Researcher: The target is a ubiquitin family protein from Ancylostomatidae, a hookworm family, and the sequence may be only one domain of it. The binder is a nanobody, numbered straight along its chain rather than by an antibody scheme.
Target sequence: MSDVDDEGVPNISLKVKTTTAAYDVEVKENATVSDVKDVLVTKLNNVEKSLLCLIFSGKILKDHEKLQAHNIGDGMALHLVVRQGQQNRPSQANTTAPSQNTNNSTSNSSQPTVNVTFT
Starting nanobody: QVQLVESGGGLVQPGGSLRLSCAASGFTVSNYAMGWFRQDPGKEREFVAALLNPYGARAYADSVKGRFTISRDNAKNTLYLQMNNPKPEDTAVYYCARSRERRGYLRYYDIGYWGQGTQVTVSS

Here is the predicted structure of the unmutated complex.
């Protein structure tokens, strides 16, 4: 019946903590950071995935990385920071001189206005 | 054309069990994030459980974790919600939902398709 784990890969249970809440996340042990973020977006329901930052042992985890590569396993905790998109730290392809950058993309994920509404 | 048809609702006693089914047509269930929401009269629909493509991760509302299990049968193109140890507060209309587009997550405002709903009543 439950053939979601088609390869027989075991699931692991993680605690994902913020300053205000904790979330239980179940993923395959061979999951990526991106898979964990997908569960979190689903549970939080009103955040943009790109604004989620997962931290383990002081390291910011990247979406493509496997949890196993960081020795993250069953029962362990991760920390979550949800960015507001107003963090204007130009790190690279930052705006070339123009004062206002509205190019190409309306919701440059500048920030999610987080409202939990179901209608 | 996409269609979701729920079944399996009804009256159940606390401590019993009930399995809801969502037969899908017009798409392959394993290609989309899908899940269950529930609704009391006069309230907004509340997230219950999701099965997230393509890697099969599952998400549950805290109120049902450990009691409800989401699963799917790809050969039958059907999504399930197994409700073990239901409580009176689980009484609601349960809706099957699919994301509008292929995504790895299921957000309420990204849902493009809903079933018609099936009533679950947990006697007190």
């Amino acid at each position: 019946m439950s053939d979601v784990d088609d390869e027989g890969v075991p699931n692991i249970s993680l605690k994902v903590k913020t300053t205000t809440a904790a979330y239980d996340v179940e993923v395959k042990e061979n999951a990526t950071v991106s898979d964990v973020k997908d569960v979190l977006v689903t549970k939080l329901n009103n955040v943009e995935k790109s604004l989620l930052c997962l931290i383990f042992s002081g390291k910011i985890l990247k979406d493509h990385e496997k949890l196993q590569a960081h020795n993250i396993g069953d029962g362990m905790a991760l920390h979550l920071v949800v960015r507001q998109g107003q963090q204007n730290r130009p790190s690279q392809a930052n705006t070339t001189a123009p004062s206002q950058n509205t190019n190409n993309s309306t919701s440059n994920s500048s920030q999610p206005t987080v409202n939990v509404t179901f209608t | 054309q996409v269609q979701l048809v729920e079944s399996g609702g009804g009256l159940v006693q606390p401590g019993g069990s009930l399995r809801l089914s969502c037969a899908a047509s017009g798409f392959t269930v394993s290609n989309y994030a899908m899940g269950w929401f529930r609704q009391d009269p006069g309230k907004e629909r509340e997230f219950v459980a999701a099965l997230l493509n393509p890697y099969g991760a599952r998400a549950y509302a805290d109120s049902v974790k450990g009691r409800f299990t989401i699963s799917r049968d790809n050969a039958k193109n059907t999504l399930y919600l197994q409700m073990n140890n239901p409580k009176p507060e689980d009484t609601a209309v349960y809706y099957c939902a699919r994301s509008r587009e292929r995504r790895g997550y299921l957000r309420y405002y990204d849902i493009g398709y809903w079933g018609q709903g099936t009533q679950v009543t947990v006697s007190s």
Where does the nanobody sit?

Modeller: Mostly on a target helical stretch with Asp35, Asp38, Val39, Val41, Thr42, Lys43 and Lys49, plus the loop residues Asn45, Val47 and Glu48. The surface mixes small greasy patches with charges of both signs. In CDR2, Leu52 packs against Asp38, Val39 and Thr42, and Tyr55 against Asp35. In CDR3, Tyr105 covers Asp38, Val41 and Lys49, while Arg107 forms a salt bridge with Glu48. Framework residues Asp62 and Lys65 pair with target Lys43 and Asp24. Structures and binding effects alike are computed, read from a prediction model's scoring of the interface, not measured.

Researcher: Could Tyr109→Gly, in CDR3, weaken the interaction with the target?

Modeller: Unlikely; predicted binding stays about the same. Tyr109 has no steady target contact in the parent sequence, and Gly109 only grazes Asn45. Presumably there is little here to lose. The parent sequence stays as it is.

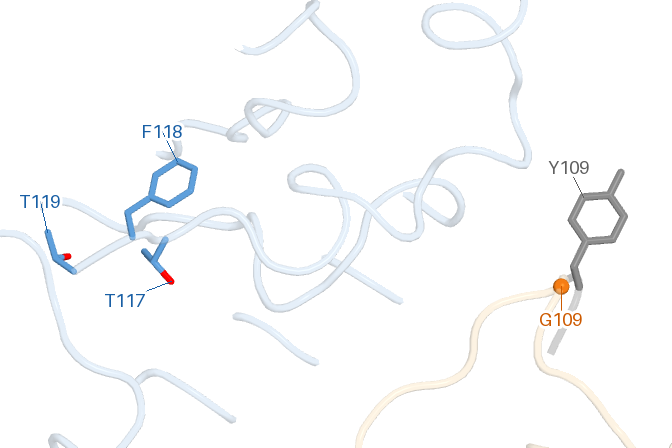
Tyr109→Gly in close-up, with the old side chain gray, the new residue orange and target residues Thr117, Phe118 and Thr119 blue. In every panel, a dashed line is a polar contact in that particular model; the text counts only contacts that most of the models share.

Researcher: Does pairing Leu52→Arg in CDR2 with Tyr105→Arg in CDR3 strengthen the binding of the binder to the target?

Modeller: No, predicted binding gets much weaker. Leu52 packs on Asp38, Val39 and Thr42, and Tyr105 on Asp38, Val41 and Lys49. The mutant has no reliable modelled pose, so its new contacts can't be read. Swapping two largely nonpolar side chains for charged ones probably costs packing, but the pair can't be split. It is not carried forward.

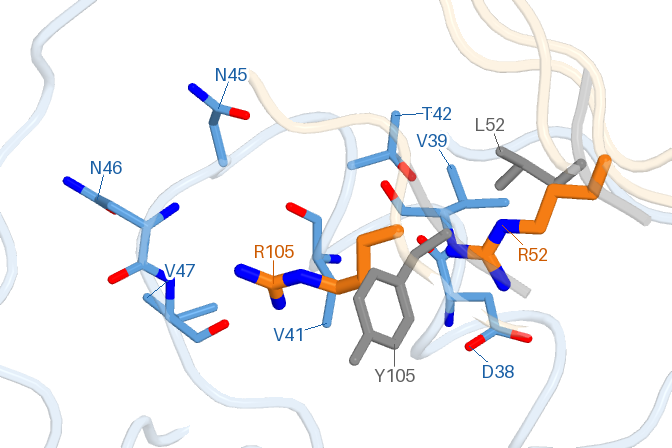
Leu52→Arg and Tyr105→Arg, laid onto the earlier design's pose, near target residues Asp38, Val39, Val41 and Thr42.

Researcher: Does the Tyr55→Ser mutant, changed in CDR2, represent an improvement in binding to the target?

Modeller: Yes, a large predicted improvement. Both Tyr55 and Ser55 pack on target Asp35, so the contacts alone don't account for the size of the gain. A smaller side chain may simply suit this spot better. Ser55 joins the parent sequence.

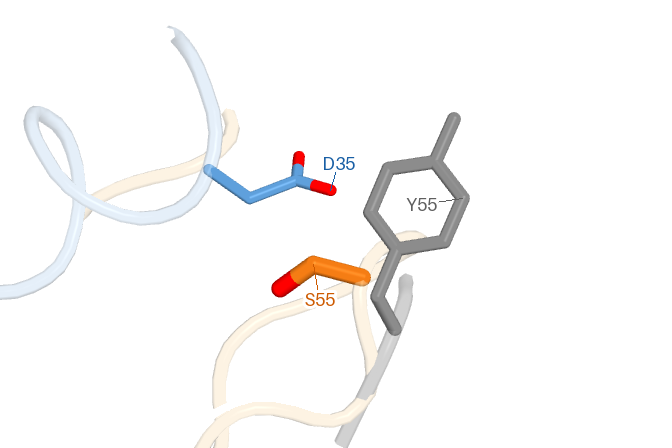
Tyr55→Ser in close-up beside target residue Asp35.

Researcher: real talk, is Tyr105→Trp in CDR3 bad news for binding?

Modeller: No, it's neutral news: predicted binding is about the same. Trp105 packs on Asp38, Val41 and Lys49, just as Tyr105 does. One large aromatic ring seems to stand in for another. The parent sequence keeps Tyr105.

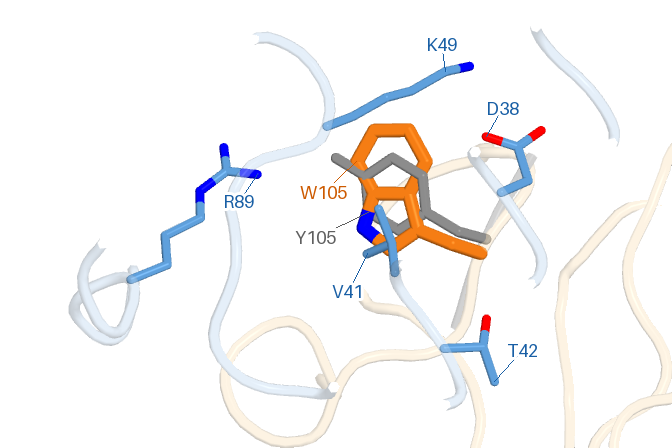
Tyr105→Trp in close-up with target residues Asp38, Val41, Thr42 and Lys49.

Researcher: Could Leu52→Phe together with Tyr105→Ser weaken the interaction with the target?

Modeller: Yes, the prediction is weaker binding. Phe52 keeps Leu52's contacts with Asp38, Val39 and Thr42, but Ser105 touches only Asp38, giving up Val41 and Lys49. Elsewhere, the salt bridge from Asp62 to target Lys43 disappears, as does packing by Ala59 on Thr42 and Lys65 on Asp24. Serine is probably too small to replace the tyrosine's packing, though the two substitutions aren't tested apart. The parent sequence is unchanged.

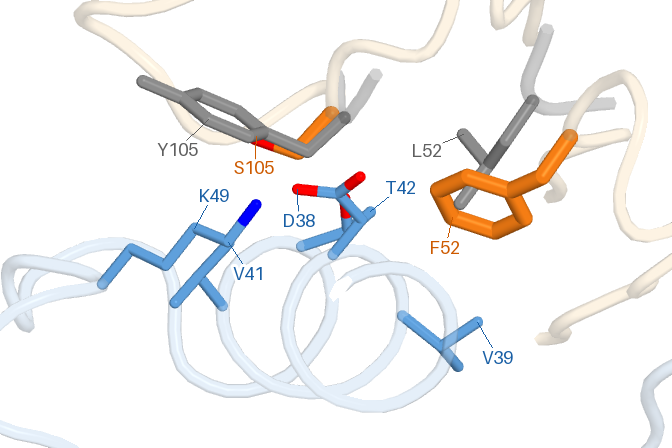
Leu52→Phe and Tyr105→Ser in close-up with target residues Asp38, Val39, Val41, Thr42 and Lys49.

Researcher: Does combining Tyr105→Trp with Tyr109→Arg, both in CDR3, strengthen the binding of the binder to the target?

Modeller: Yes, binding is predicted to strengthen. Trp105 keeps the contacts with Asp38, Val41 and Lys49. Tyr109 packs on Asn46 in this parent, whereas Arg109 forms a salt bridge with Glu48. Trp105 alone is neutral in the same parent, so the gain probably depends on Arg109, whose positive charge suits Glu48. It comes despite lost packing by Ala59 on Thr42 and Lys65 on Asp24. Both substitutions enter the parent sequence.

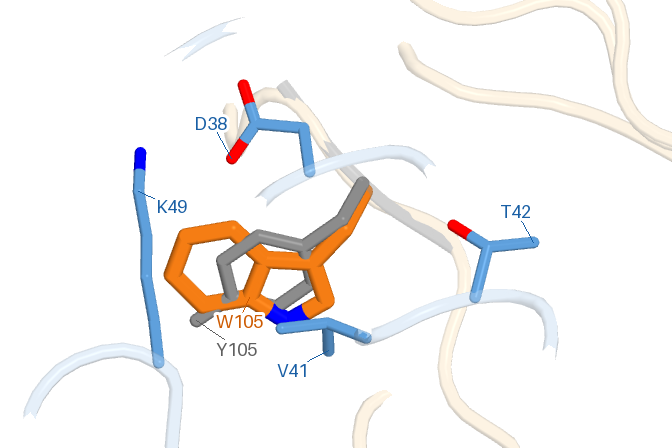
The Tyr105→Trp part of the pair in close-up, with target residues Asp38, Val41, Thr42 and Lys49.

Researcher: Does the mutant with Gly104→Asp and Arg107→Lys, also in CDR3, represent an improvement in binding to the target?

Modeller: No, a large predicted regression. Gly104 hardly meets target Asp38; Asp104 sets a second negative charge near it. Lys107 still packs on Val41 and hydrogen-bonds to the backbone of Val47, but loses Asn45 and the salt bridge with Glu48. Less favorable charge pairing is a likely reason, with the shares of the two substitutions unknown. The parent sequence stands.

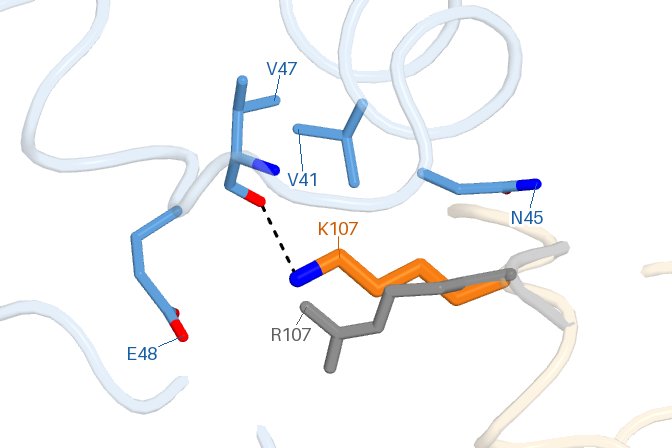
Arg107→Lys in close-up, with the old binder laid onto the new pose, near target residues Val41, Asn45, Val47 and Glu48.

Researcher: real talk, is Ser55→Lys in CDR2 bad news for binding?

Modeller: Yes, predicted binding suffers. Lys55 still packs on Asp35, but no salt bridge appears despite the opposite charges. Ala59 even regains Thr42, and Lys65 packs on Asp24 again, so the contacts don't explain the drop. The longer side chain may fit poorly. Ser55 stays in the parent sequence.

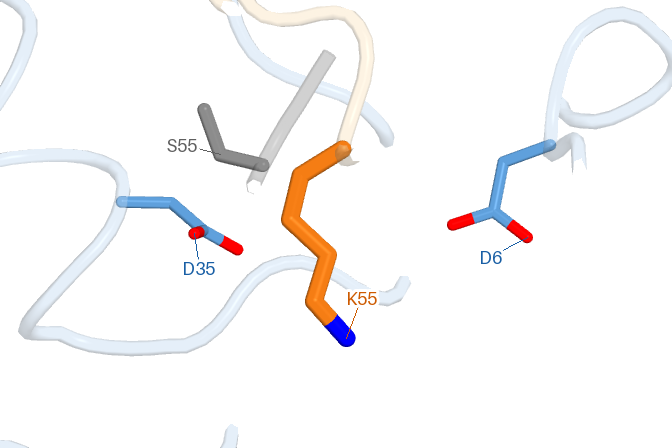
Ser55→Lys in close-up with target residues Asp6 and Asp35.

Researcher: Could Gly104→Ala, a minimal change in CDR3, weaken the interaction with the target?

Modeller: Yes, it likely weakens it. Gly104 only brushes Asp38, while Ala104 packs on it, and Lys65 gains packing on Asp24. More contact doesn't mean a better prediction here. Perhaps even one added methyl group is unwelcome at this position. Gly104 remains.

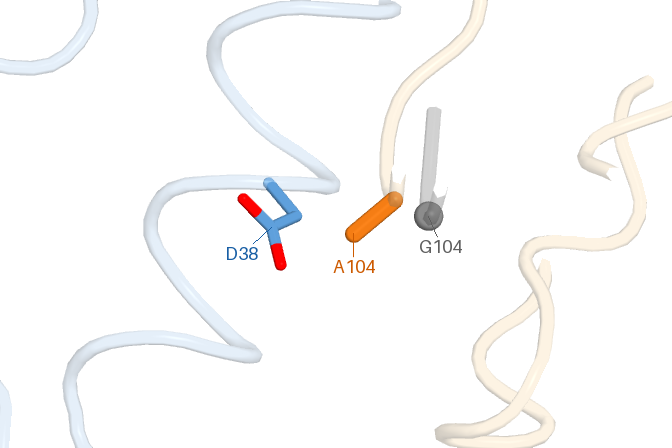
Gly104→Ala in close-up beside target residue Asp38.

Researcher: Does Arg58→Asn in CDR2 with Arg109→Trp in CDR3 strengthen the binding of the binder to the target?

Modeller: No, predicted binding gets weaker. Asn58 grazes Glu26 much as Arg58 does. Trp109, however, has only a marginal contact with Asn45 in place of Arg109's salt bridge with Glu48. Phe47 gains packing on Lys43, Ala59 on Thr42 and Lys65 on Asp24, yet the result is still worse. The lost charge pair is a plausible cause, not an isolated one. Both arginines stay.

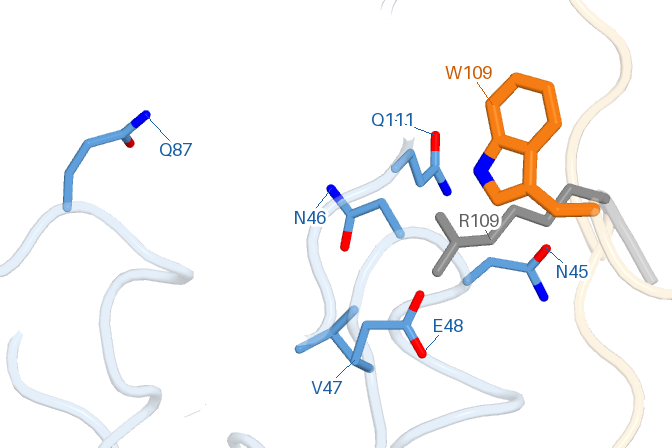
Arg109→Trp in close-up with target residues Asn45, Asn46, Val47 and Glu48.

Researcher: Does the mutant with Gly104→Lys and Tyr108→Ser in CDR3 represent an improvement in binding to the target?

Modeller: No, a predicted regression. Lys104 hardly touches Asp38, like the glycine before it. Ser108 keeps the backbone hydrogen bond to Asn45 and adds another hydrogen bond to that residue. Ala59 gains packing on Thr42, but Lys65 loses its salt bridge with Asp24. That lost charge pair may contribute; neither substitution can be blamed alone. The parent sequence is kept.

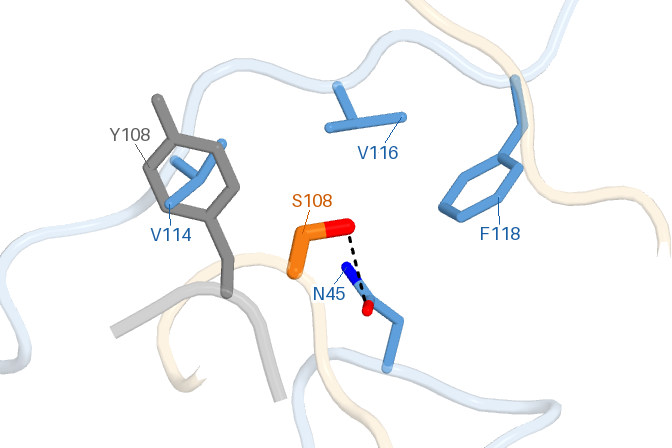
Tyr108→Ser in close-up with target residues Asn45, Val114, Val116 and Phe118.

Researcher: real talk, is Leu106→Ala plus Arg107→Ser in CDR3 bad news for binding?

Modeller: Yes, predicted binding suffers badly. Leu106 uses its backbone to hydrogen-bond to Thr42. Arg107 packs on Val41 and Asn45, hydrogen-bonds to Val47's backbone and pairs with Glu48. The mutant's pose is too uncertain to show what survives. Uncharged serine cannot form the salt bridge with Glu48, which probably hurts, though alanine's share is unknown. Neither substitution is retained.

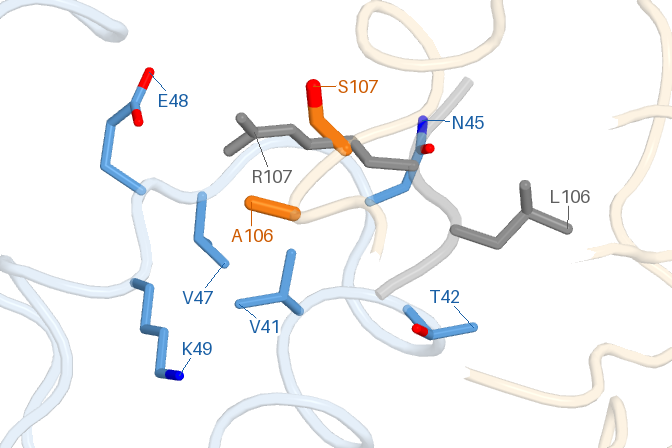
Leu106→Ala and Arg107→Ser, laid onto the earlier design's pose, near target residues Val41, Thr42, Asn45, Val47 and Glu48.

Researcher: Could Leu52→Val in CDR2 and Arg109→Glu in CDR3 weaken the interaction with the target?

Modeller: Yes, the predicted loss is large. Val52 keeps the parent's packing on Asp38 and Val39. Glu109 has no steady contact, so the salt bridge with Glu48 is gone. New contacts, a Ser55 backbone hydrogen bond to Lys28 and Ala59 packing on Thr42, don't rescue it. Reversing the charge opposite Glu48 is a likely problem, but valine's effect isn't separated. The parent sequence holds.

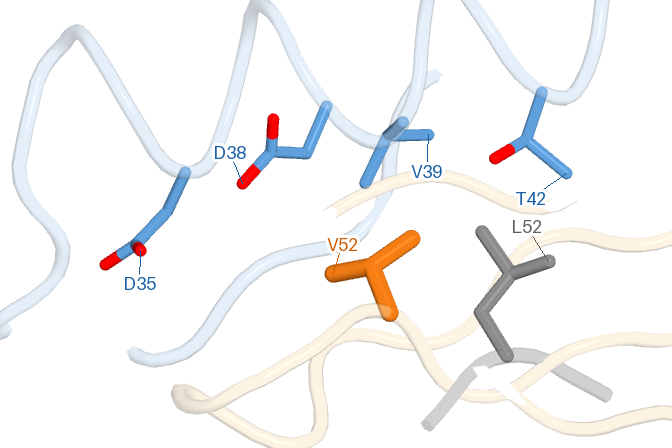
Leu52→Val in close-up with target residues Asp35, Asp38, Val39 and Thr42.

Researcher: Does Leu51→Phe with Gly56→Ile, both in CDR2, strengthen the binding of the binder to the target?

Modeller: Yes, the model expects stronger binding. Residue 51 has no steady target contact as either leucine or phenylalanine. Gly56 has none either, but Ile56 packs on Asp6 and Lys28, and Lys65 adds packing on Asp24. The larger side chain at 56 plausibly helps by adding contact, though Phe51 could matter indirectly. Both substitutions join the parent sequence.

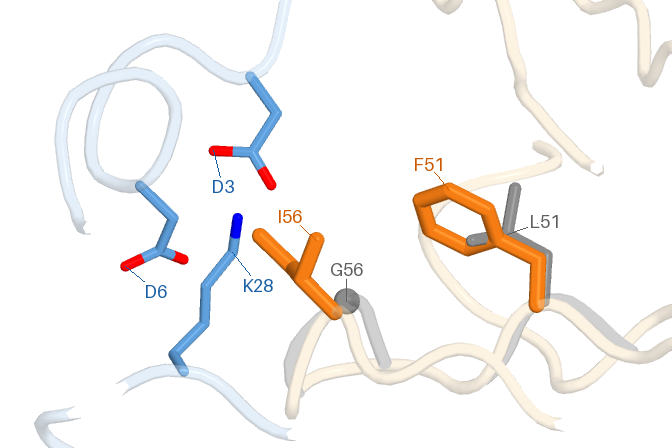
Leu51→Phe and Gly56→Ile in close-up with target residues Asp3, Asp6 and Lys28.

Researcher: Does the mutant with Ser55→Tyr and Arg109→Tyr represent an improvement in binding to the target?

Modeller: No, a large predicted regression. Both positions return to their starting residues. Ser55 packs on Asp35 and Arg109 pairs with Glu48 in the parent, but the mutant has no dependable pose to compare. Tyrosine's lack of positive charge at 109 probably costs the salt bridge; the two effects remain mixed. Ser55 and Arg109 stay.

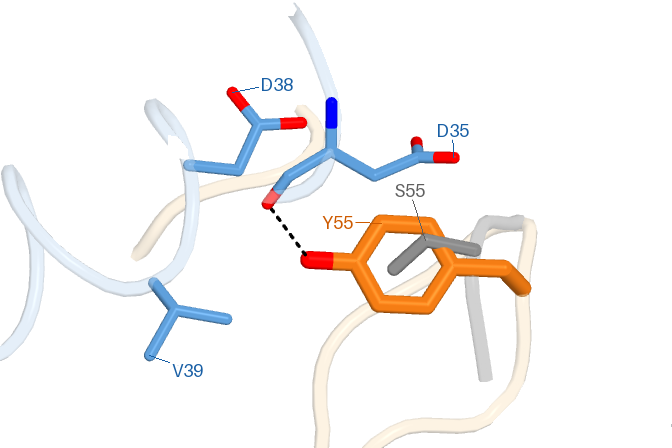
Ser55→Tyr in close-up with target residues Asp35, Asp38 and Val39.

Researcher: real talk, is Arg58→Tyr in CDR2 with Gly104→Phe in CDR3 bad news for binding?

Modeller: Yes, predicted binding suffers greatly. Arg58 sits near the like-charged Lys28, while Tyr58 packs on Glu26 and shares a backbone-to-backbone hydrogen bond with it. Phe104 packs on Asp38, which Gly104 barely meets. The listed contacts look richer, so they don't explain the fall. Bulk at 104 is one possible cause. The parent sequence is unchanged.

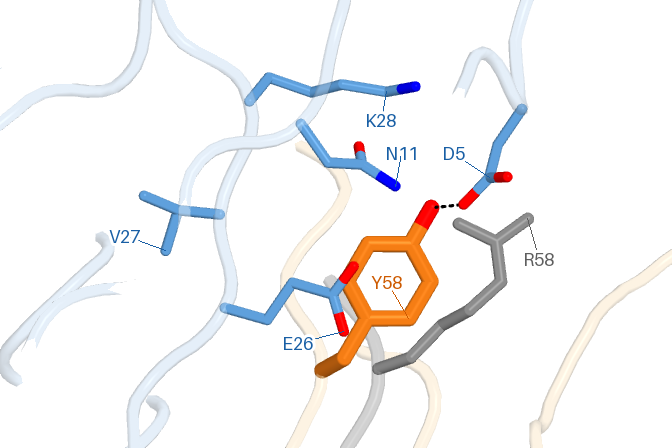
Arg58→Tyr in close-up with target residues Asn11, Glu26, Val27 and Lys28.

Researcher: Which design is the overall best?

Modeller: The parent sequence carrying Leu51→Phe, Tyr55→Ser, Gly56→Ile, Tyr105→Trp and Tyr109→Arg. Its predicted binding is far better than the starting design's, but whether it really binds is unknown.
Final nanobody: QVQLVESGGGLVQPGGSLRLSCAASGFTVSNYAMGWFRQDPGKEREFVAAFLNPSIARAYADSVKGRFTISRDNAKNTLYLQMNNPKPEDTAVYYCARSRERRGWLRYRDIGYWGQGTQVTVSS

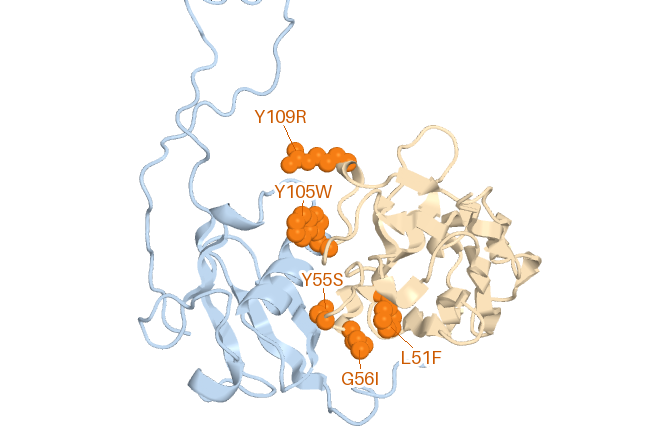
The whole final complex, with the target pale blue, the binder pale orange and the side chains that differ from the start shown as orange spheres.

Researcher: What does this target want from a binder?

Modeller: The predictions favor a greasy and aromatic core with positive charges beside it. At 52, leucine packs on Asp38 and Val39; arginine, phenylalanine and valine all appear in weaker mutants, but always with a partner. At 105, a large aromatic is favored: tyrosine and tryptophan score alike, while serine and arginine occur only in losing pairs.

Arginine is favored at 107 and 109, where both reach Glu48. Replacing either goes with weaker predicted binding in this context, though always in pairs. Position 55 favors small, polar serine over tyrosine or lysine. Position 104 favors glycine: alanine alone is worse, and so is every pair that fills the site. Isoleucine at 56 looks useful, with its credit shared with Phe51.

The framework pairs, Asp62 with Lys43 and Lys65 with Asp24, seem worth preserving, though neither residue is itself varied. Avoid negative charge near Asp38 or Glu48, and don't judge a mutant by its number of contacts: several gain contacts and still fare worse.